The target is an N-acetyltransferase from Actinomycetes.

Target sequence: MVTVRLRPMEEADLPVFERAYSTRDGAGEHQWFGFSPPGRGLAEMGVLGPDGGRLTVTADDRAAGSAYWFRREWGPAETSWCWEVALHVLAEQRRRGIGTQALGLLIRYLFDHTLAWRVQAIADAANTASQQMIIRAGFTREGTLRAAQWREGRRHDQVLYSLLRDDPLPHPGSSTVPRASDRSARDRGSS

Starting minibinder sequence: MKKEKEYTVNAKSEEYKELKKNYSSFTGESKEKDGKKYYAELLEEYTDDKGDVIYRLKAIEEEI

Here is the predicted structure of the unmutated complex.
């Protein structure tokens, strides 16, 4: 059983993340935009600010990834904004349930500590593992963002998911992802 | 003058609800009352053995 925690990023985390982001496999094939060193600004981001933040994901007290979020606006900034969330799990730590646990903790943190009504997540249409993780965390699929991302010489479709403040959250140990209360969940195909 | 206190609280607890009422959760934002600023910083978040979310928080009271 892996113990997953979120904490503020520390300078000691930077070499770990810099090494991971220096290769396609370390960054992940759906998150590789070519070599771009991450820079020391990662440690200087606040835990929670008006435009977003970043936390280190630990597994058994070791840095295992990062959880971060950005402000997205759907209209006037004061009333029509949400958080967009993203995760990175180190290659050697993947497929241990760390991402699902970290996403659950991040959602709880953002709803408990901000006024956000909506949180959204985006995954590459080919990234079934990330999409399954997002669904397990209680998100509802909203649709495909056609050709939204340019990587490795071509455009890639993205899939948008959302979770609202009053949506049910999954219990630890559940084998199925609880459905959000959104009507769009009823239009899902298989899987 | 700056006073700090660390809390370890269950997210369901009355103690946590009181902290949320009295301290801002946003970095760079604070509640102000009687010449003082009140804000909290996250130190750690995890799930305990019962599945409850636990926050370790640093509550800060600072004179303006």
């Amino acid at each position: 059983m892996v113990t997953v925690r979120l904490r503020p990023m520390e300078e000691a985390d930077l070499p770990v993340f810099e090494r991971a982001y220096s290769t396609r496999d370390g960054a992940g094939e759906h998150q590789w935009f070519g070599f771009s060193p991450p820079g020391r600004g990662l440690a200087e981001m606040g835990v929670l600010g008006p435009d977003g933040g970043r936390l280190t994901v630990t597994a058994d007290d070791r840095a295992a990834g990062s959880a971060y979020w950005f402000r997205r606006e759907w209209g006037p900034a004061e009333t029509s904004w949400c958080w967009e969330v993203a995760l990175h799990v180190l290659a050697e730590q993947r497929r241990r349930g760390i991402g699902t646990q970290a996403l659950g903790l991040l959602i709880r943190y953002l709803f408990d500590h901000t006024l956000a009504w909506r949180v959204q997540a985006i995954a590459d249409a080919a990234n079934t593992a990330s999409q399954q993780m997002i669904i397990r965390a209680g998100f509802t699929r909203e649709g495909t963002l056609r050709a939204a991302q340019w990587r490795e010489g071509r455009r890639h479709d993205q899939v948008l998911y959302s979770l609202l403040r009053d949506d049910p959250l999954p219990h630890p140990g559940s084998s199925t992802v609880p459905r959000a209360s959104d009507r769009s969940a009823r239009d899902r195909g298989s899987s | 003058m700056k006073k700090e206190k660390e809390y370890t609280v269950n997210a369901k607890s009355e103690e946590y609800k009181e902290l949320k009422k009295n301290y801002s959760s946003f970095t760079g934002e604070s509640k102000e009352k009687d010449g003082k600023k009140y804000y909290a910083e996250l130190l750690e978040e995890y799930t305990d053995d019962k599945g409850d979310v636990i926050y370790r928080l640093k509550a800060i009271e600072e004179e303006i």

All structures here are computed, and the effects on binding are predictions that have not been tested by experiment.

## Step 1: Positions 16 and 45

What happens when the starting binder, our first baseline, takes Tyr16Gln/Glu45Arg?

Result: The modelled interaction gets much weaker. In the baseline, the binder's helical Tyr16 packs against target Asp112 and His113 and hydrogen-bonds to the histidine. Binder Glu45, on a strand, makes a backbone hydrogen bond with target Leu6 and touches Leu6 and Leu105.

The variant has no reliable bound pose. Glutamine gives up the aromatic ring, while arginine brings a long, positive side chain to a leucine-rich patch. Either could be costly, and both are dropped.

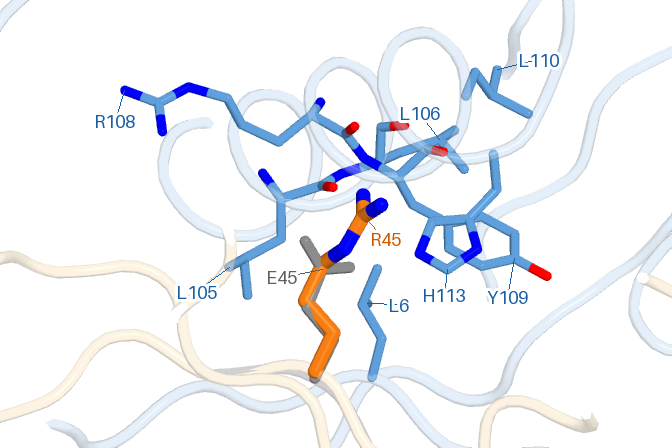
Glu45Arg overlaid on the baseline pose near target Leu6, Leu105, Arg108 and Tyr109, with the old side chain gray, the new one orange and target residues blue. These views use one predicted model apiece and draw its polar contacts as dashes; a bond that most other predictions lack is treated as absent in the text.

## Step 2: Position 42

What does Leu42Phe do on the same binder strand?

Result: The modelled interaction holds about steady. Leucine rests against target Val47, Leu55 and Tyr109. The larger phenylalanine keeps the latter two, leaves Val47 and reaches Leu6, Arg7 and Pro8. Meanwhile, binder Tyr16 stops packing on target His113, and binder Tyr55 on target Tyr109. The gains and losses may cancel, and the baseline stays.

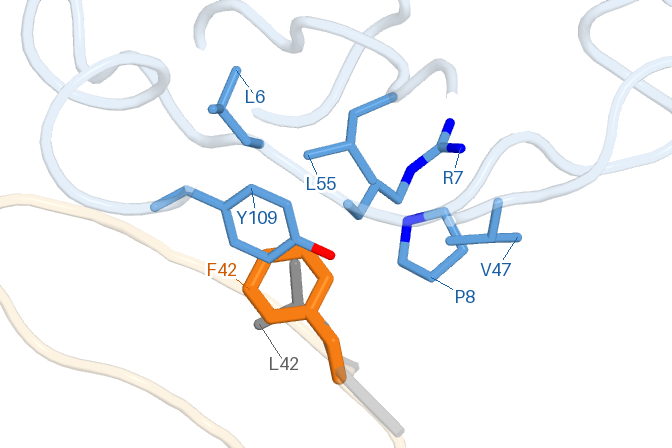
Leu42Phe with target Leu6, Arg7, Pro8, Val47, Leu55 and Tyr109.

## Step 3: Positions 42 and 57

How does the binder respond to Leu42Arg/Leu57Gln?

Result: The modelled interaction weakens sharply, and no dependable pose emerges. Binder Leu42 sits against a largely nonpolar target surface, where a charge would be hard to accommodate. Binder Leu57, on another strand, only grazes target His113. That makes arginine the likelier culprit, though the pair cannot prove it. Neither edit is kept.

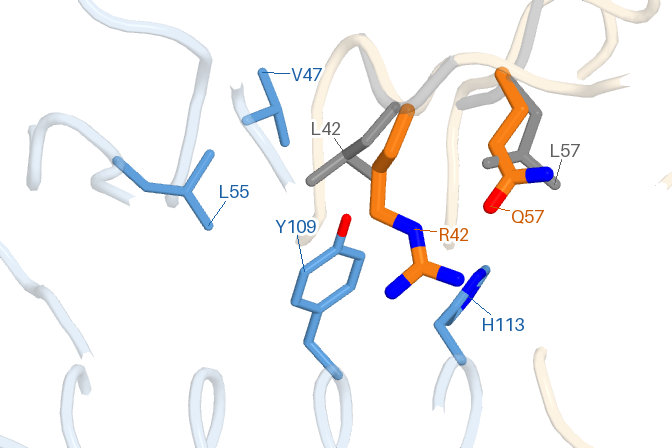
Leu42Arg/Leu57Gln overlaid on the baseline pose with target Val47, Leu55, Tyr109 and His113.

## Step 4: Position 25

What comes of Ser25Phe in a binder loop?

Result: The modelled interaction gets stronger. Serine hardly reaches target His113, whereas phenylalanine packs against it. A broad aromatic ring plausibly makes better use of the histidine's surface, enough to outweigh binder Glu45 losing its packing on target Leu6. Ser25Phe joins the baseline.

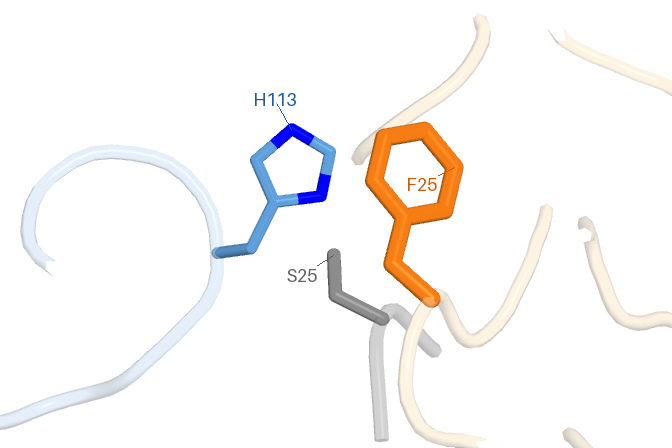
Ser25Phe beside target His113.

## Step 5: Position 44

What is the effect of Glu44Met on the binder's interface strand?

Result: This edit leaves the modelled interaction far weaker. Glu44 both packs against target Arg5 and forms a salt bridge with it. Methionine offers a similarly long side chain without the negative charge, and the variant cannot be placed on the target with confidence. The charge pairing therefore appears important, and glutamate stays.

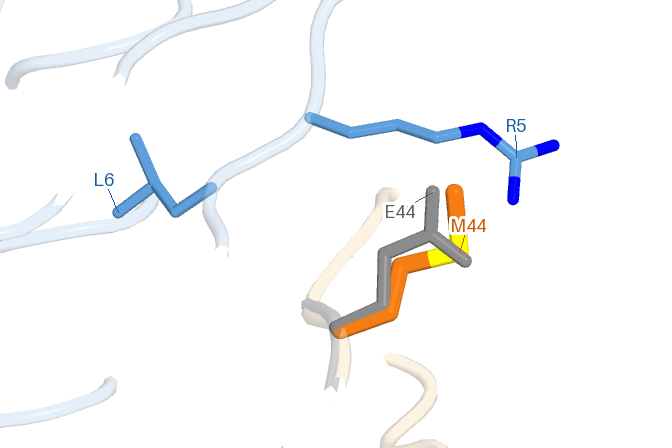
Glu44Met overlaid on the baseline pose near target Arg5 and Leu6.

## Step 6: Position 25

How does Phe25Asn compare with the baseline?

Result: The modelled interaction weakens. Like the original serine, asparagine only brushes target His113. The rest of the binder loop changes too: Phe26 loses target Thr114, while Thr27 picks up that contact but loses its hydrogen bond to the backbone of target Leu48. Both small polar residues fare worse than phenylalanine, suggesting that this position benefits from a large packing surface. Phe25 is retained.

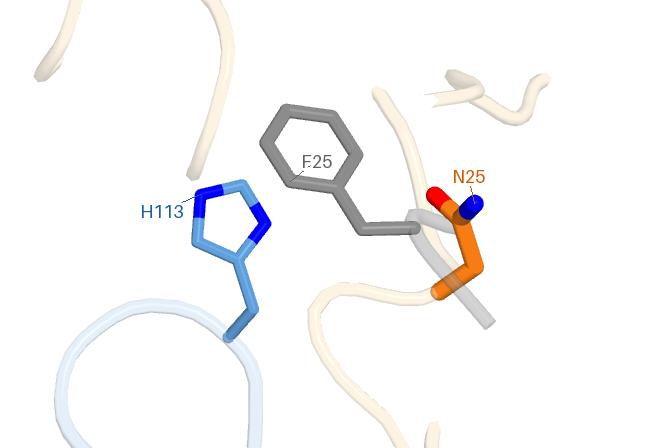
Phe25Asn beside target His113.

## Step 7: Positions 20 and 45

Where does Lys20Pro/Glu45Lys take the design?

Result: The modelled interaction becomes much weaker, with no trustworthy pose. Binder Lys20 normally hydrogen-bonds to the backbone of target Asp112. Proline cannot donate that bond and tends to disrupt helices like the one it enters here. At binder position 45, lysine would put a positive charge by target Leu105 and near Arg108. This echoes step 1, but again a second edit clouds the cause. The baseline is unchanged.

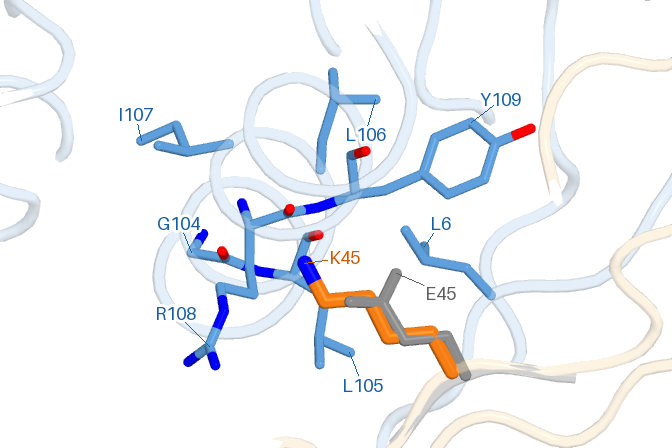
Glu45Lys overlaid on the baseline pose near target Leu6, Leu105, Arg108 and Tyr109.

## Step 8: Positions 27 and 44

What follows from Thr27Leu/Glu44Val?

Result: A large drop in the modelled interaction follows, and the pose becomes uncertain. In the baseline, binder Thr27 packs on target Leu48 and hydrogen-bonds to its backbone. Leucine lacks threonine's hydroxyl, and valine cannot form Glu44's salt bridge with target Arg5. Replacing Glu44 was enough on its own in step 5, so this says little about Leu27. Both edits are set aside.

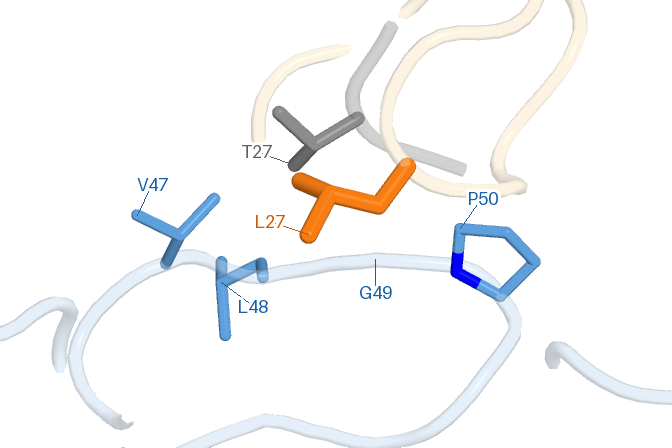
Thr27Leu overlaid on the baseline pose near target Val47, Leu48, Gly49 and Pro50.

## Step 9: Positions 25 and 44

How does the design fare with Phe25Leu/Glu44Ala?

Result: The modelled interaction is far weaker, again without a credible pose. Leucine replaces the ring that packs on target His113, and alanine removes the charge facing target Arg5. Long, branched and small nonpolar replacements for Glu44 have now all accompanied steep losses, which points to the missing salt bridge. Leu25 cannot be judged separately, and neither edit carries forward.

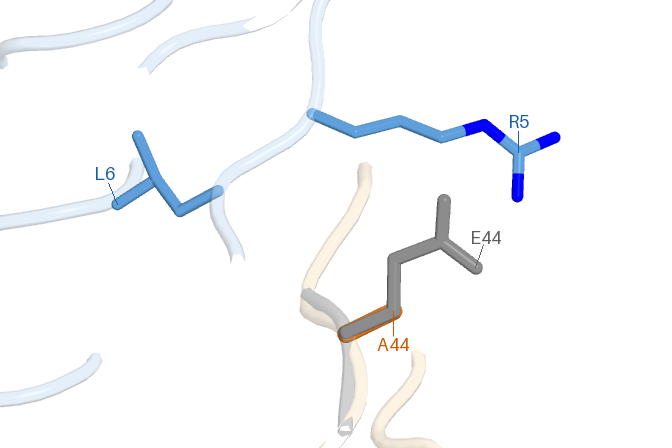
Glu44Ala overlaid on the baseline pose near target Arg5 and Leu6.

## Step 10: Positions 42 and 45

What does the combination Leu42Phe/Glu45Ile do?

Result: Together, these edits strengthen the modelled interaction. Binder Phe42 keeps leucine's contacts with target Leu55 and Tyr109 and adds Pro8. Binder Ile45 preserves the backbone hydrogen bond to target Leu6 and the packing on Leu105, and now also packs on Leu6 and Tyr109. Elsewhere, binder Thr47 meets target Pro172, while binder Tyr16 loses its packing on His113.

Isoleucine favors strands and seems a better match than glutamate for these nonpolar neighbors. Leu42Phe alone made little difference on an earlier baseline, which hints at Ile45, but the two may cooperate. Both enter the baseline.

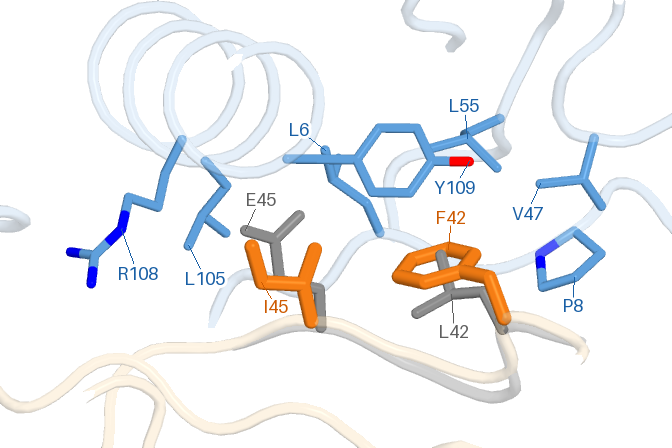
Leu42Phe/Glu45Ile with target Leu6, Pro8, Leu55, Leu105 and Tyr109.

## Step 11: Positions 26 and 27

What happens to the design with the loop edits Phe26Gln/Thr27Ile?

Result: The modelled interaction grows stronger. Binder Phe26 lay against target Leu48, His113 and Thr114, while glutamine packs on Leu115 instead. Binder Ile27 gives up threonine's hydrogen bond to the Leu48 backbone but packs on both Leu48 and Gly49. The contact between binder Thr47 and target Pro172 disappears.

Swapping the loop's polar and nonpolar positions may fit the target's loops better, though the contacts alone do not explain the gain. Both edits are carried forward.

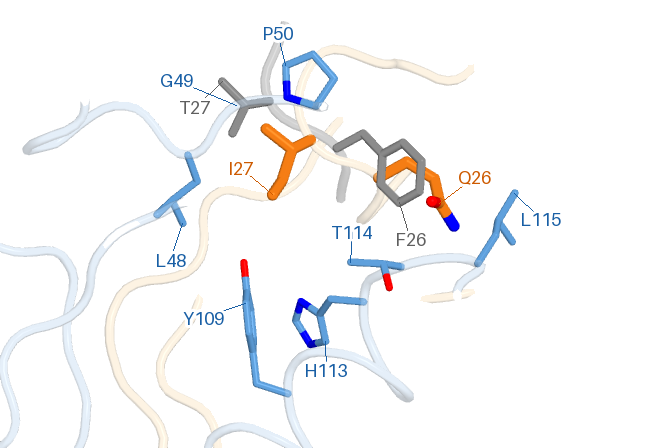
Phe26Gln/Thr27Ile with target Leu48, Gly49, His113, Thr114 and Leu115.

## Step 12: Positions 22 and 40

What is the outcome of Asn22Lys/Ala40Leu?

Result: The modelled interaction is essentially unchanged. Binder position 22, on the helix, has no lasting target contact either way. On the strand, Leu40 just skims target His113, where alanine made no stable contact. Binder Tyr16 regains packing on His113, and binder Phe25 adds a backbone hydrogen bond to it and packing on target Leu115. However, binder Tyr55 loses its hydrogen bond to the backbone of target Arg108. These shifts may offset one another, and the baseline stands.

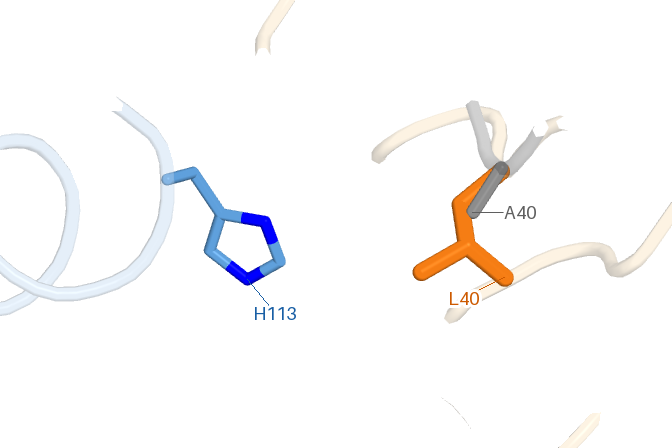
Ala40Leu beside target His113.

## Step 13: Position 49

What does the charge reversal Asp49Lys do in a binder loop?

Result: It leaves the modelled interaction about the same. Neither side chain makes a persistent contact with the target, so the charge here probably has little to act on. Asp49 remains.

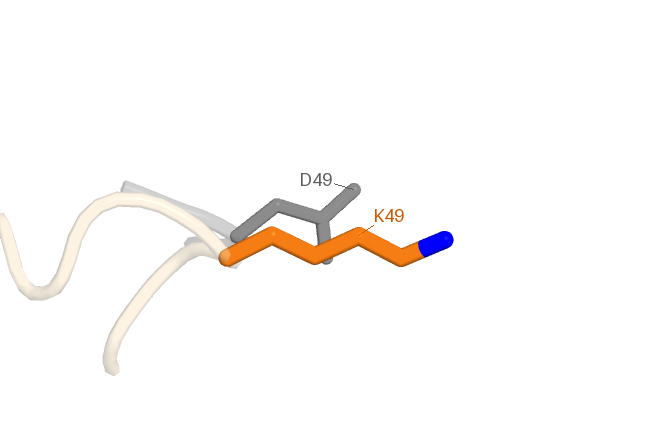
Asp49Lys, with no target residue close enough to be drawn.

## Step 14: Position 22

What does Asn22Lys do by itself?

Result: There is no appreciable change in the modelled interaction. As in step 12, neither asparagine nor lysine engages the target consistently, which suggests this helix position lies outside the interface. The edit is not adopted.

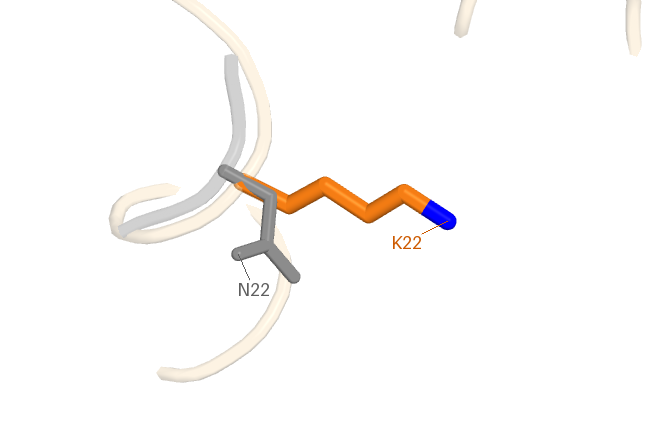
Asn22Lys, with no target residue near enough to show.

## Step 15: Position 53

How does Val53Gln affect the design?

Result: The modelled interaction gets much weaker. Valine, on a binder strand, packs against target Arg108. Glutamine keeps that contact, adds packing on target Leu105 and hydrogen-bonds to its backbone. Farther away, binder Phe42, Thr47 and Lys50 gain contacts with target His113, Pro172 and His171, respectively. But Phe42 loses target Pro8 and Leu55, and binder Gln26 loses target Leu115.

The longer side chain may shift the binder away from its better packing, at a cost the new hydrogen bond cannot repay. Val53 stays.

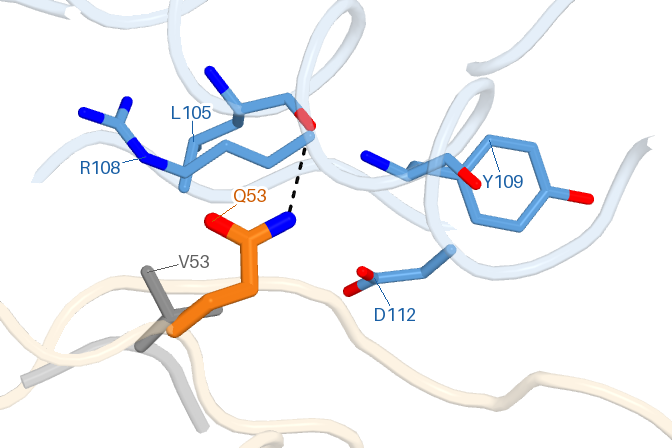
Val53Gln with target Leu105, Arg108, Tyr109 and Asp112.

## What the predictions favor

The best design comes from step 11 and carries Ser25Phe/Phe26Gln/Thr27Ile/Leu42Phe/Glu45Ile. Its interface is confidently predicted, and its modelled interaction is far stronger than the starting binder's.

Final sequence: MKKEKEYTVNAKSEEYKELKKNYSFQIGESKEKDGKKYYAEFLEIYTDDKGDVIYRLKAIEEEI

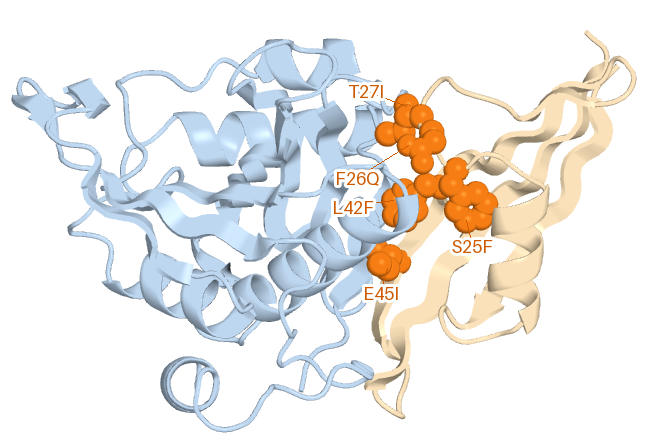
The final complex, with the target pale blue, the binder pale orange and side chains that differ from the start shown as orange spheres.

The predictions favor a binder strand that pairs with the backbone of target Leu6 and matches each side chain to its surroundings. Binder position 44 wants glutamate facing target Arg5, on which binder Tyr46 also packs. Position 42 suits leucine or phenylalanine against target Leu55 and Tyr109. Alongside Phe42, Ile45 fits among target Leu6, Leu105, Arg108 and Tyr109.

Along the target helix, the models favor an aromatic ring at binder position 25 against His113 and a compact valine at 53 against Arg108. Binder Tyr16, Lys20 and Tyr55 supply hydrogen bonds to this helix, though none was tested alone. Binder Gln26 and Ile27 are favored as a pair, reaching target Leu115, Leu48 and Gly49.

The predictions argue against nonpolar replacements for binder Glu44, small polar residues at 25 and glutamine at 53. Positive charges at 42 or 45 and proline at 20 also look risky, although each appeared only alongside another edit.